The surface this binder covers is a stretch of β-sheet, with its neighbouring loops and the start of a helix, on bacterial single-stranded DNA-binding protein.

Here is the target: MMARGVNKAILIGNLGNDPDMRYTASGAAVANISIATAESWRDKESGEQQERTEWHRVVAFGRLAEIMGEYLRKGSQVYIEGRIQTRKWQDKEGQDRYTTEIVANELQMLGGKGGSSANYDSAPQSQQSAPAPQAASSSAAAAPADDFDDDIPF

And here is our starting design, a 64-residue minibinder: PPFYFETLAEAEAAYVVMNARMKELERLYYAGAGLDGAIRRAYIDYLMVFNDFIRAYFDVYDAQ

In silico complex, binder last:
Amino acid sequence: MMARGVNKAILIGNLGNDPDMRYTASGAAVANISIATAESWRDKESGEQQERTEWHRVVAFGRLAEIMGEYLRKGSQVYIEGRIQTRKWQDKEGQDRYTTEIVANELQMLGGKGGSSANYDSAPQSQQSAPAPQAASSSAAAAPADDFDDDIPF
Amino acid sequence: PPFYFETLAEAEAAYVVMNARMKELERLYYAGAGLDGAIRRAYIDYLMVFNDFIRAYFDVYDAQ
């Protein structure tokens, strides 16, 4: 079948938790991460600052999963590319449930030192961002999203 | 449901095949063949299939 459409997600955001790592018996890595993307604006009518945070479930395998588990922590800022997939499952009551995930194929670690490639191209300015006020990080993600639902398979 | 396993042995047998293909596509993708549209699509399509498989794998693994 010749597909007609684009299924691509691009995210820049911050991890809400350390990566949830699982390994098969042969050691194949699977990583699940939760990414917060925040938007803010000023409400024209009230003049008040408004914020909205969206949470995204991201899964990765193989090399990418290994990199995530080794280098990413809660609060890490990342660039992610992936494809959107919705899977159907049944809860304990037999009801159909749907979980939408982003299956990642690209990752870049952003901000801070320790990025394996990106920061030395802009390294002179990263010293300002390293001691920068934490406003640049994901602190706005005060409460975990719904990703703590124990009924969702893996 | 695209994958279902009754036993861990079935899931492990499928894993051998699935992982071998995953490693082949992963190697091609990161060796620069990801700029080739066909290889890029094959790898990304396979990741979605692998996601379905690994969920079924861990369903059996966890039921042990």

The binder lays two helices across the target's hydrophobic Val30, Phe61 and Val103, and reaches the polar and charged residues around them. Nothing here is measured: the structures are predicted, and each replacement is judged by how the model scores the interface. We compare each variant with the best design so far, which we call the template.

## Phe58 to lysine

We begin in the binder's second helix, changing phenylalanine 58 to lysine. The ring rests against the target's Arg22, Tyr23, Thr24 and Phe154. This variant ranks far lower, and the model cannot place it reliably. Losing the ring while bringing a positive charge near Arg22 is a plausible cause.

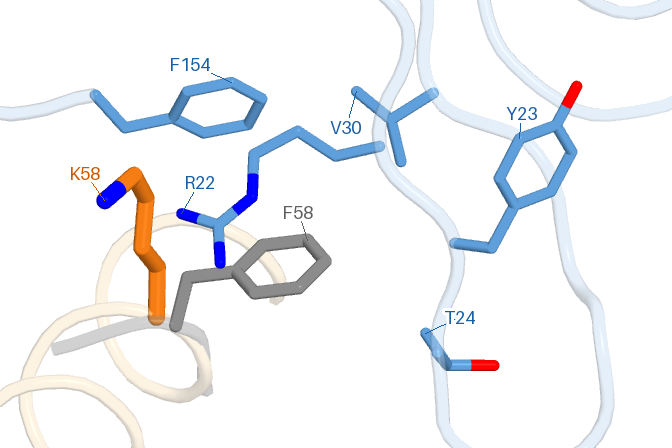
Phenylalanine 58 to lysine, laid onto the template's pose, with the old side chain gray, the new one orange, and target Arg22, Tyr23, Thr24 and Phe154 blue. Here and below, any dashes link polar atoms that lie close in one sampled model; the text follows the consensus of the predictions, so the two can differ.

## Phe58 to isoleucine

At the same spot, we change phenylalanine 58 to isoleucine, which is hydrophobic but branched. The predicted loss is large, again with an uncertain pose. Hydrophobicity alone seems insufficient, and this patch may need a broad, flat ring.

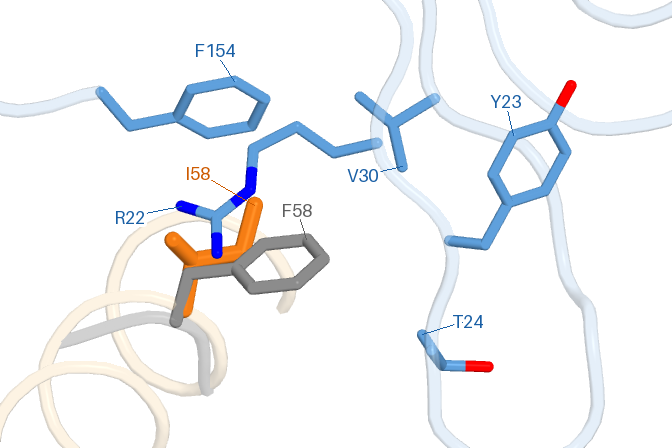
Phenylalanine 58 to isoleucine, on the template's pose, beside target Arg22, Tyr23, Thr24 and Phe154.

## Tyr29 to leucine

In the first helix, we change tyrosine 29 to leucine. The tyrosine hydrogen-bonds to the target's Asn105 and Glu106. The variant scores far below the template, and no dependable arrangement emerges. Perhaps a wholly nonpolar side chain sits badly against this polar edge.

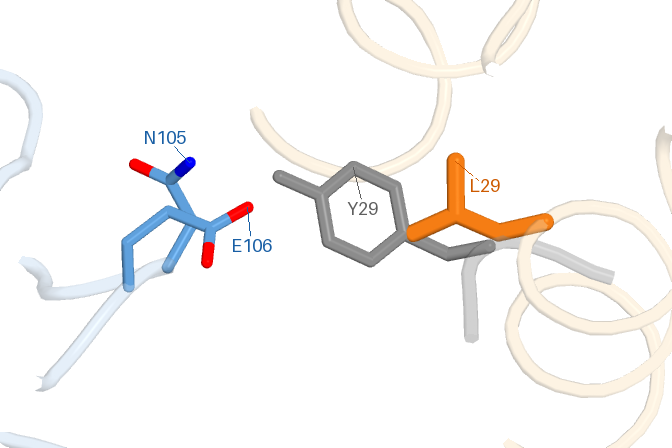
Tyrosine 29 to leucine, on the template's pose, beside target Asn105 and Glu106.

## Tyr29 to threonine

Facing those same target residues, we change tyrosine 29 to threonine. The ranking hardly moves, and we keep the template. Threonine makes no lasting contact with the target, so lost hydrogen bonds alone cannot explain the leucine result.

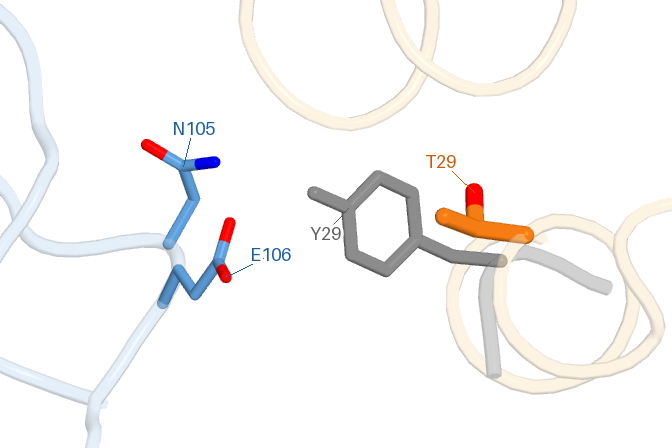
Tyrosine 29 to threonine, with target Asn105 and Glu106.

## Arg55 to histidine

In the second helix, we change arginine 55 to histidine. The arginine forms a salt bridge with the target's Glu101 and hydrogen-bonds to Asn32 and the Phe154 backbone, while lying against the positively charged Arg87.

Predicted affinity increases, and this variant becomes the template. Histidine still touches target Arg87 and Phe154, and now hydrogen-bonds to Arg87. Trading charge repulsion for that bond probably outweighs the lost salt bridge.

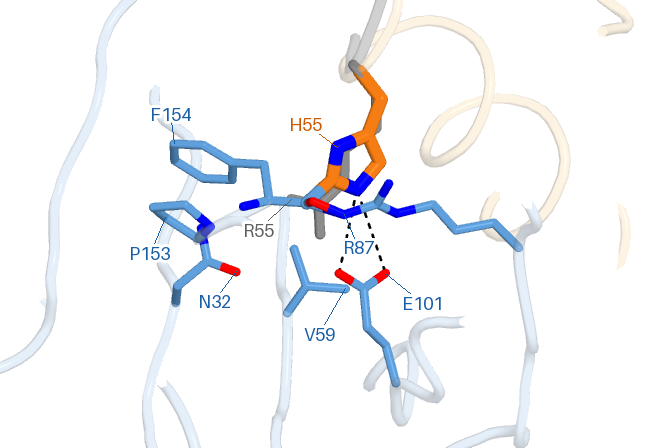
Arginine 55 to histidine, among target Asn32, Arg87, Glu101 and Phe154.

## Glu12 to phenylalanine

Now we change glutamate 12 to phenylalanine, in the first helix, where the glutamate hydrogen-bonds to the target's Ser26. By the score, this variant is far inferior, and its placement is unresolved. A bulky nonpolar ring may be a poor substitute for an acid beside this loop.

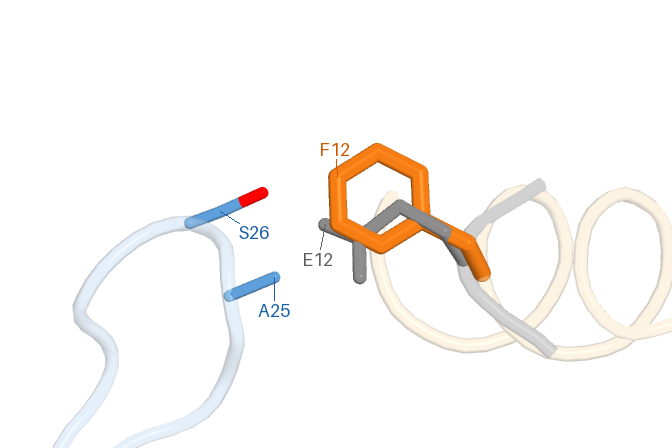
Glutamate 12 to phenylalanine, on the template's pose, near target Ala25 and Ser26.

## Ile44 to tyrosine

We change isoleucine 44 to tyrosine, where the second helix leans on the target's Arg83 and Asn105. The variant scores about level with the template, which stays. Tyrosine touches the same partners, suggesting room for a larger residue. Elsewhere, binder Phe58 reaches target Val30, while binder Tyr29 and Tyr30 lose hydrogen bonds to Asn105.

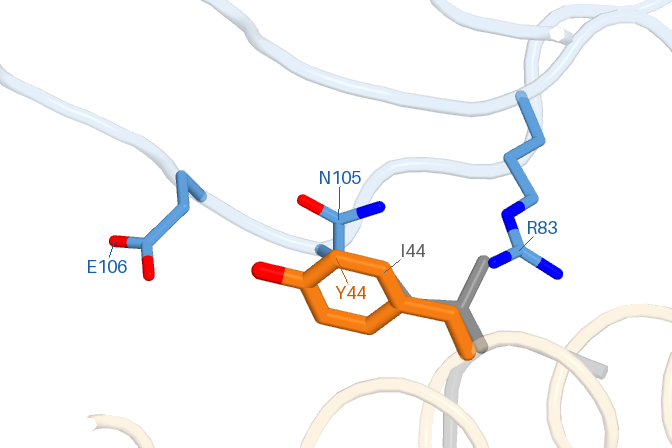
Isoleucine 44 to tyrosine, with target Arg83, Asn105 and Glu106.

## Asp62 to glutamate

At the end of the second helix, we change aspartate 62 to glutamate, lengthening a side chain that pairs with the target's Arg22. This ranks lower. The salt bridge survives, so the contacts don't explain the loss, though a more flexible side chain may cost more to hold in place.

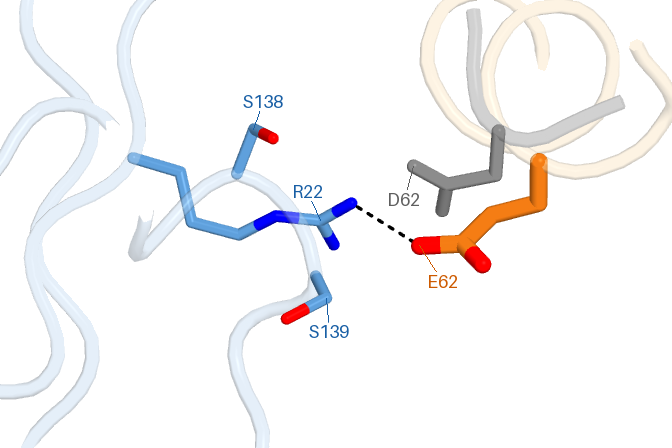
Aspartate 62 to glutamate, with target Arg22, Ser138 and Ser139.

## Glu12 to serine

Back at the hydrogen bond to target Ser26, we change glutamate 12 to serine. Predicted affinity decreases sharply, and the model finds no convincing pose. Since a small polar residue fares like phenylalanine, the missing feature may be the negative charge.

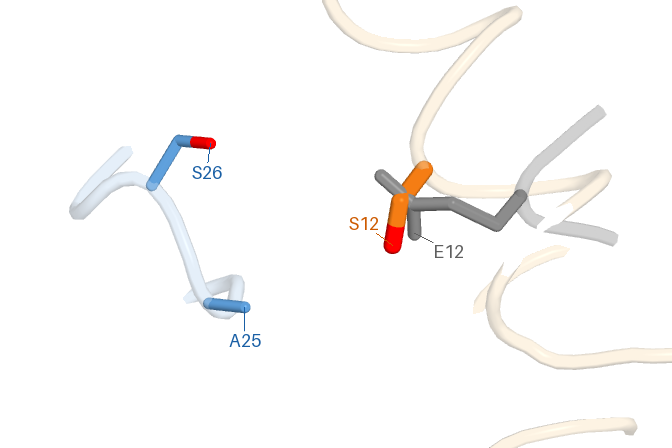
Glutamate 12 to serine, with target Ala25 and Ser26.

## Tyr30 to tryptophan

In the first helix, we change tyrosine 30 to tryptophan. The tyrosine lies against the target's Arg63 and hydrogen-bonds to the Asn105 backbone. The result is a predicted loss.

Tryptophan keeps Arg63 and reaches target Asp121 and Ser122, but gives up the backbone bond. The binder shifts, and its Tyr29 loses contacts with Asn105 and Glu106. Despite new contacts elsewhere, the larger ring probably disturbs the fit.

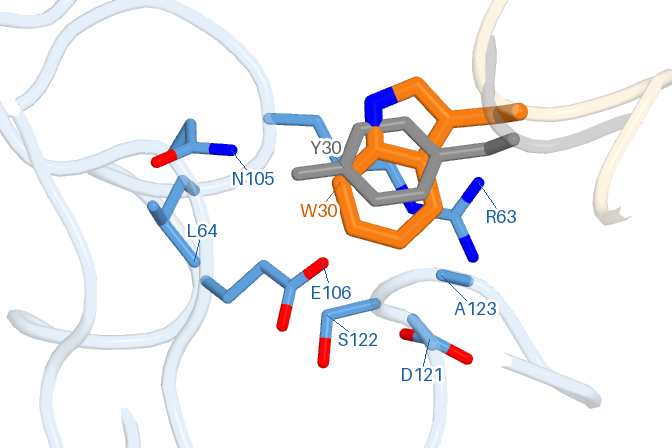
Tyrosine 30 to tryptophan, among target Arg63, Asn105, Asp121 and Ser122.

## His55 to leucine

Next we change histidine 55 to leucine. The histidine hydrogen-bonds to the target's Arg87 and touches Phe154. This variant scores far below the template, without a trustworthy pose. Leucine also avoids charge repulsion, so the position appears to need polar interactions as well.

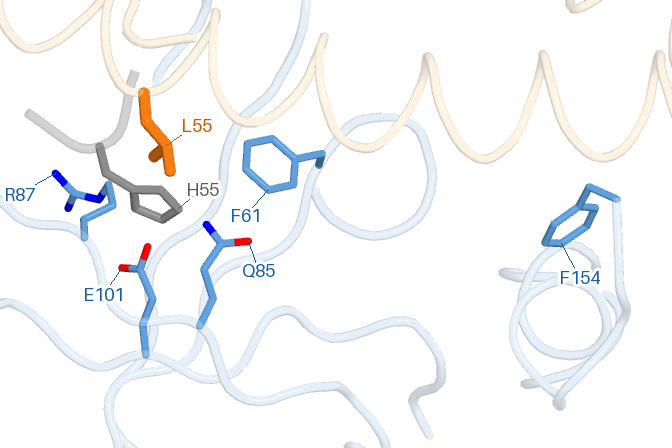
Histidine 55 to leucine, among target Gln85, Arg87, Glu101 and Phe154.

## Gly32 to threonine

Late in the first helix, we change glycine 32 to threonine. The glycine has no consistent contact with the target. The variant ranks far higher, and we carry it forward.

Threonine doesn't engage the target either. Binder Phe58 gains contact with target Val30, while binder Glu12, Met22 and Tyr30 lose interactions, so the contacts offer no clear explanation. Replacing a flexible glycine might steady the binder's own shape.

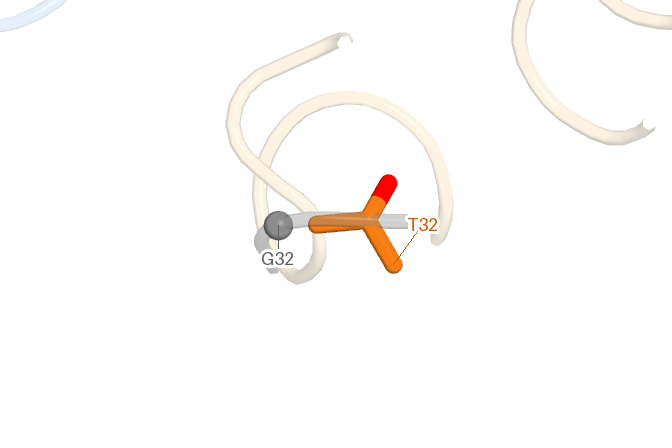
Glycine 32 to threonine, with no target residue near enough to draw.

## Glu12 to aspartate

We change glutamate 12 to aspartate. In this template, the glutamate only grazes the target's Ala25 and Ser26. Predicted affinity is essentially unchanged, and glutamate stays. Aspartate just brushes Ala25. That fits a preference for negative charge, although serine and phenylalanine were tested on an earlier template.

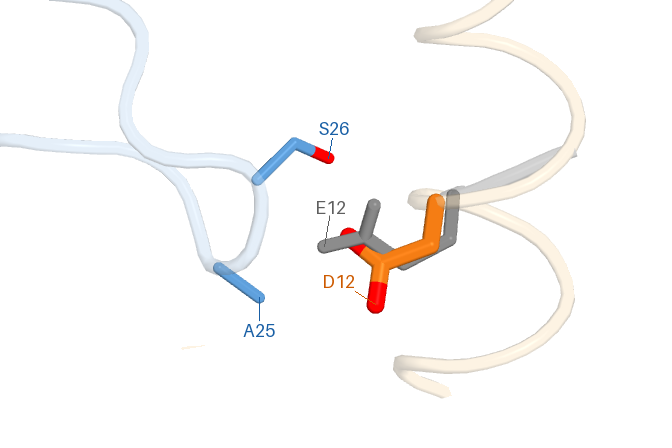
Glutamate 12 to aspartate, with target Ala25 and Ser26.

## Tyr29 to lysine

Here we change tyrosine 29 to lysine, where the tyrosine still hydrogen-bonds to target Asn105 and Glu106. The variant is inferior by the score, even though lysine forms a salt bridge with Glu106 and bonds to the Asn105 backbone. Binder Arg41 now sits near target Arg83, and that repulsion may contribute.

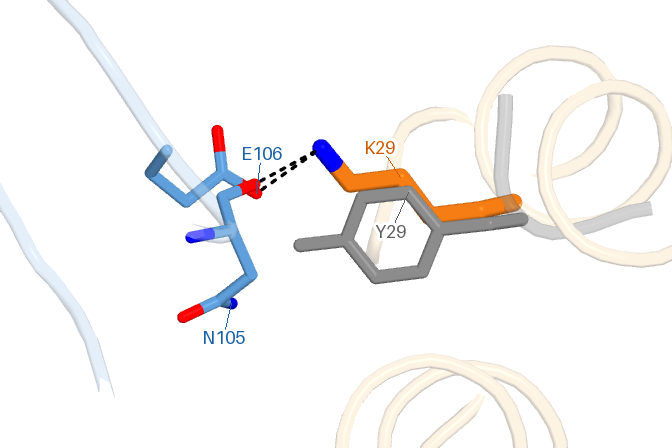
Tyrosine 29 to lysine, with target Asn105 and Glu106.

## Tyr15 to aspartate

In the first helix, we change tyrosine 15 to aspartate. The ring covers the target's Thr24, Ser26 and Ala28. We get a predicted gain, and a new template.

Aspartate hydrogen-bonds to Thr24 and Ser26, and to the backbone of target Ala25 and Ser26. Binder Asn19 also bonds to Ser26, while binder Phe58 loses touch with target Tyr23 and Val30. A short carboxylate likely suits this loop's hydroxyls and backbone amides better than a ring does.

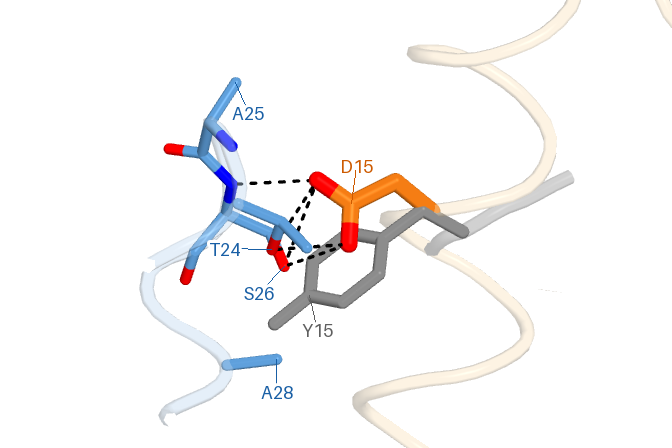
Tyrosine 15 to aspartate, beside target Thr24, Ala25, Ser26 and Ala28.

## Met48 to histidine

Midway along the second helix, we change methionine 48 to histidine. The methionine stretches across the target's Arg83, Gln85 and Val103. The two designs rank about equally, so methionine stays. Histidine adds a hydrogen bond to Gln85 but leaves Arg83 and Val103, a trade that may roughly cancel.

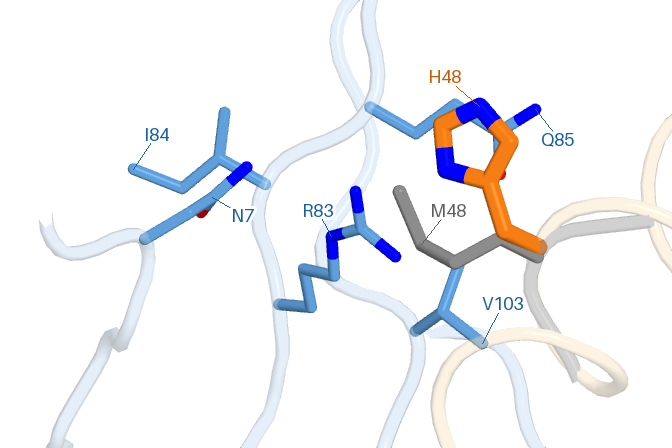
Methionine 48 to histidine, with target Arg83, Gln85 and Val103.

## Lys23 to isoleucine

In the first helix, we change lysine 23 to isoleucine. The lysine has no regular partner on the target. The score is much the same, and the template stands. Isoleucine finds no partner either, which probably explains why little changes beyond some reshuffled contacts elsewhere.

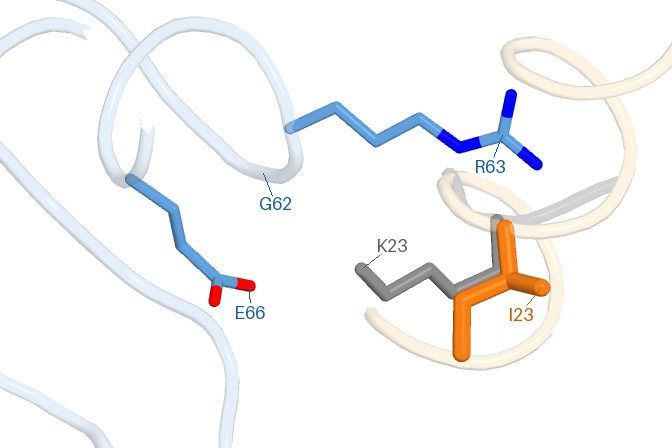
Lysine 23 to isoleucine, with target Gly62, Arg63 and Glu66.

## The resulting design

The best design carries arginine 55 to histidine, glycine 32 to threonine and tyrosine 15 to aspartate. It ranks far above the start, and its interface is predicted with confidence.

Its sequence is: PPFYFETLAEAEAADVVMNARMKELERLYYATAGLDGAIRRAYIDYLMVFNDFIHAYFDVYDAQ

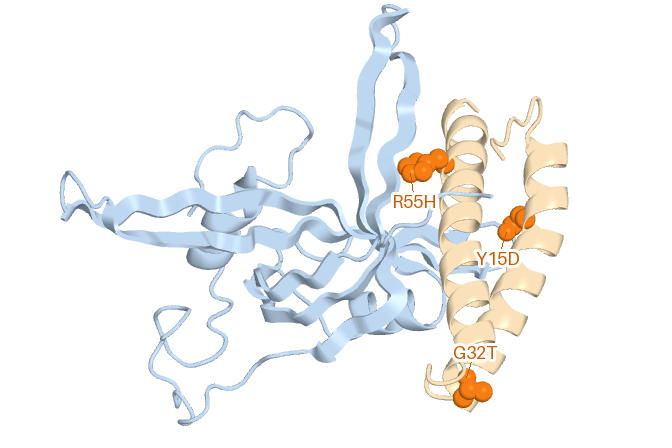
The whole final complex, with the target pale blue, the binder pale orange, and side chains that differ from the start as orange spheres.

So what does this target want? The predictions favor a hydrophobic centre, with binder Leu47, Met48, Phe50 and Ile54 covering the patch formed by target Val30, Phe61 and Val103. Binder Asn51 and Asp52 hydrogen-bond to target Gln85. At the rim, binder Arg40 pairs with target Glu81 and Glu106, and binder Asp45 and Asp62 with target Arg83 and Arg22, respectively. Most of these positions are never varied here, so their roles rest on the modelled structure.

Where we have comparisons, the predictions favor an aromatic ring at binder position 58, histidine at 55, aspartate at 15 and 62, and an acid at 12. They also prefer threonine to glycine at 32, away from the target. Positions 23, 44 and 48 tolerate the replacements tried, and 29 accepts tyrosine or threonine. They argue against lysine or isoleucine at 58, leucine or lysine at 29, tryptophan at 30, and either arginine or leucine at 55, beside the target's Arg87.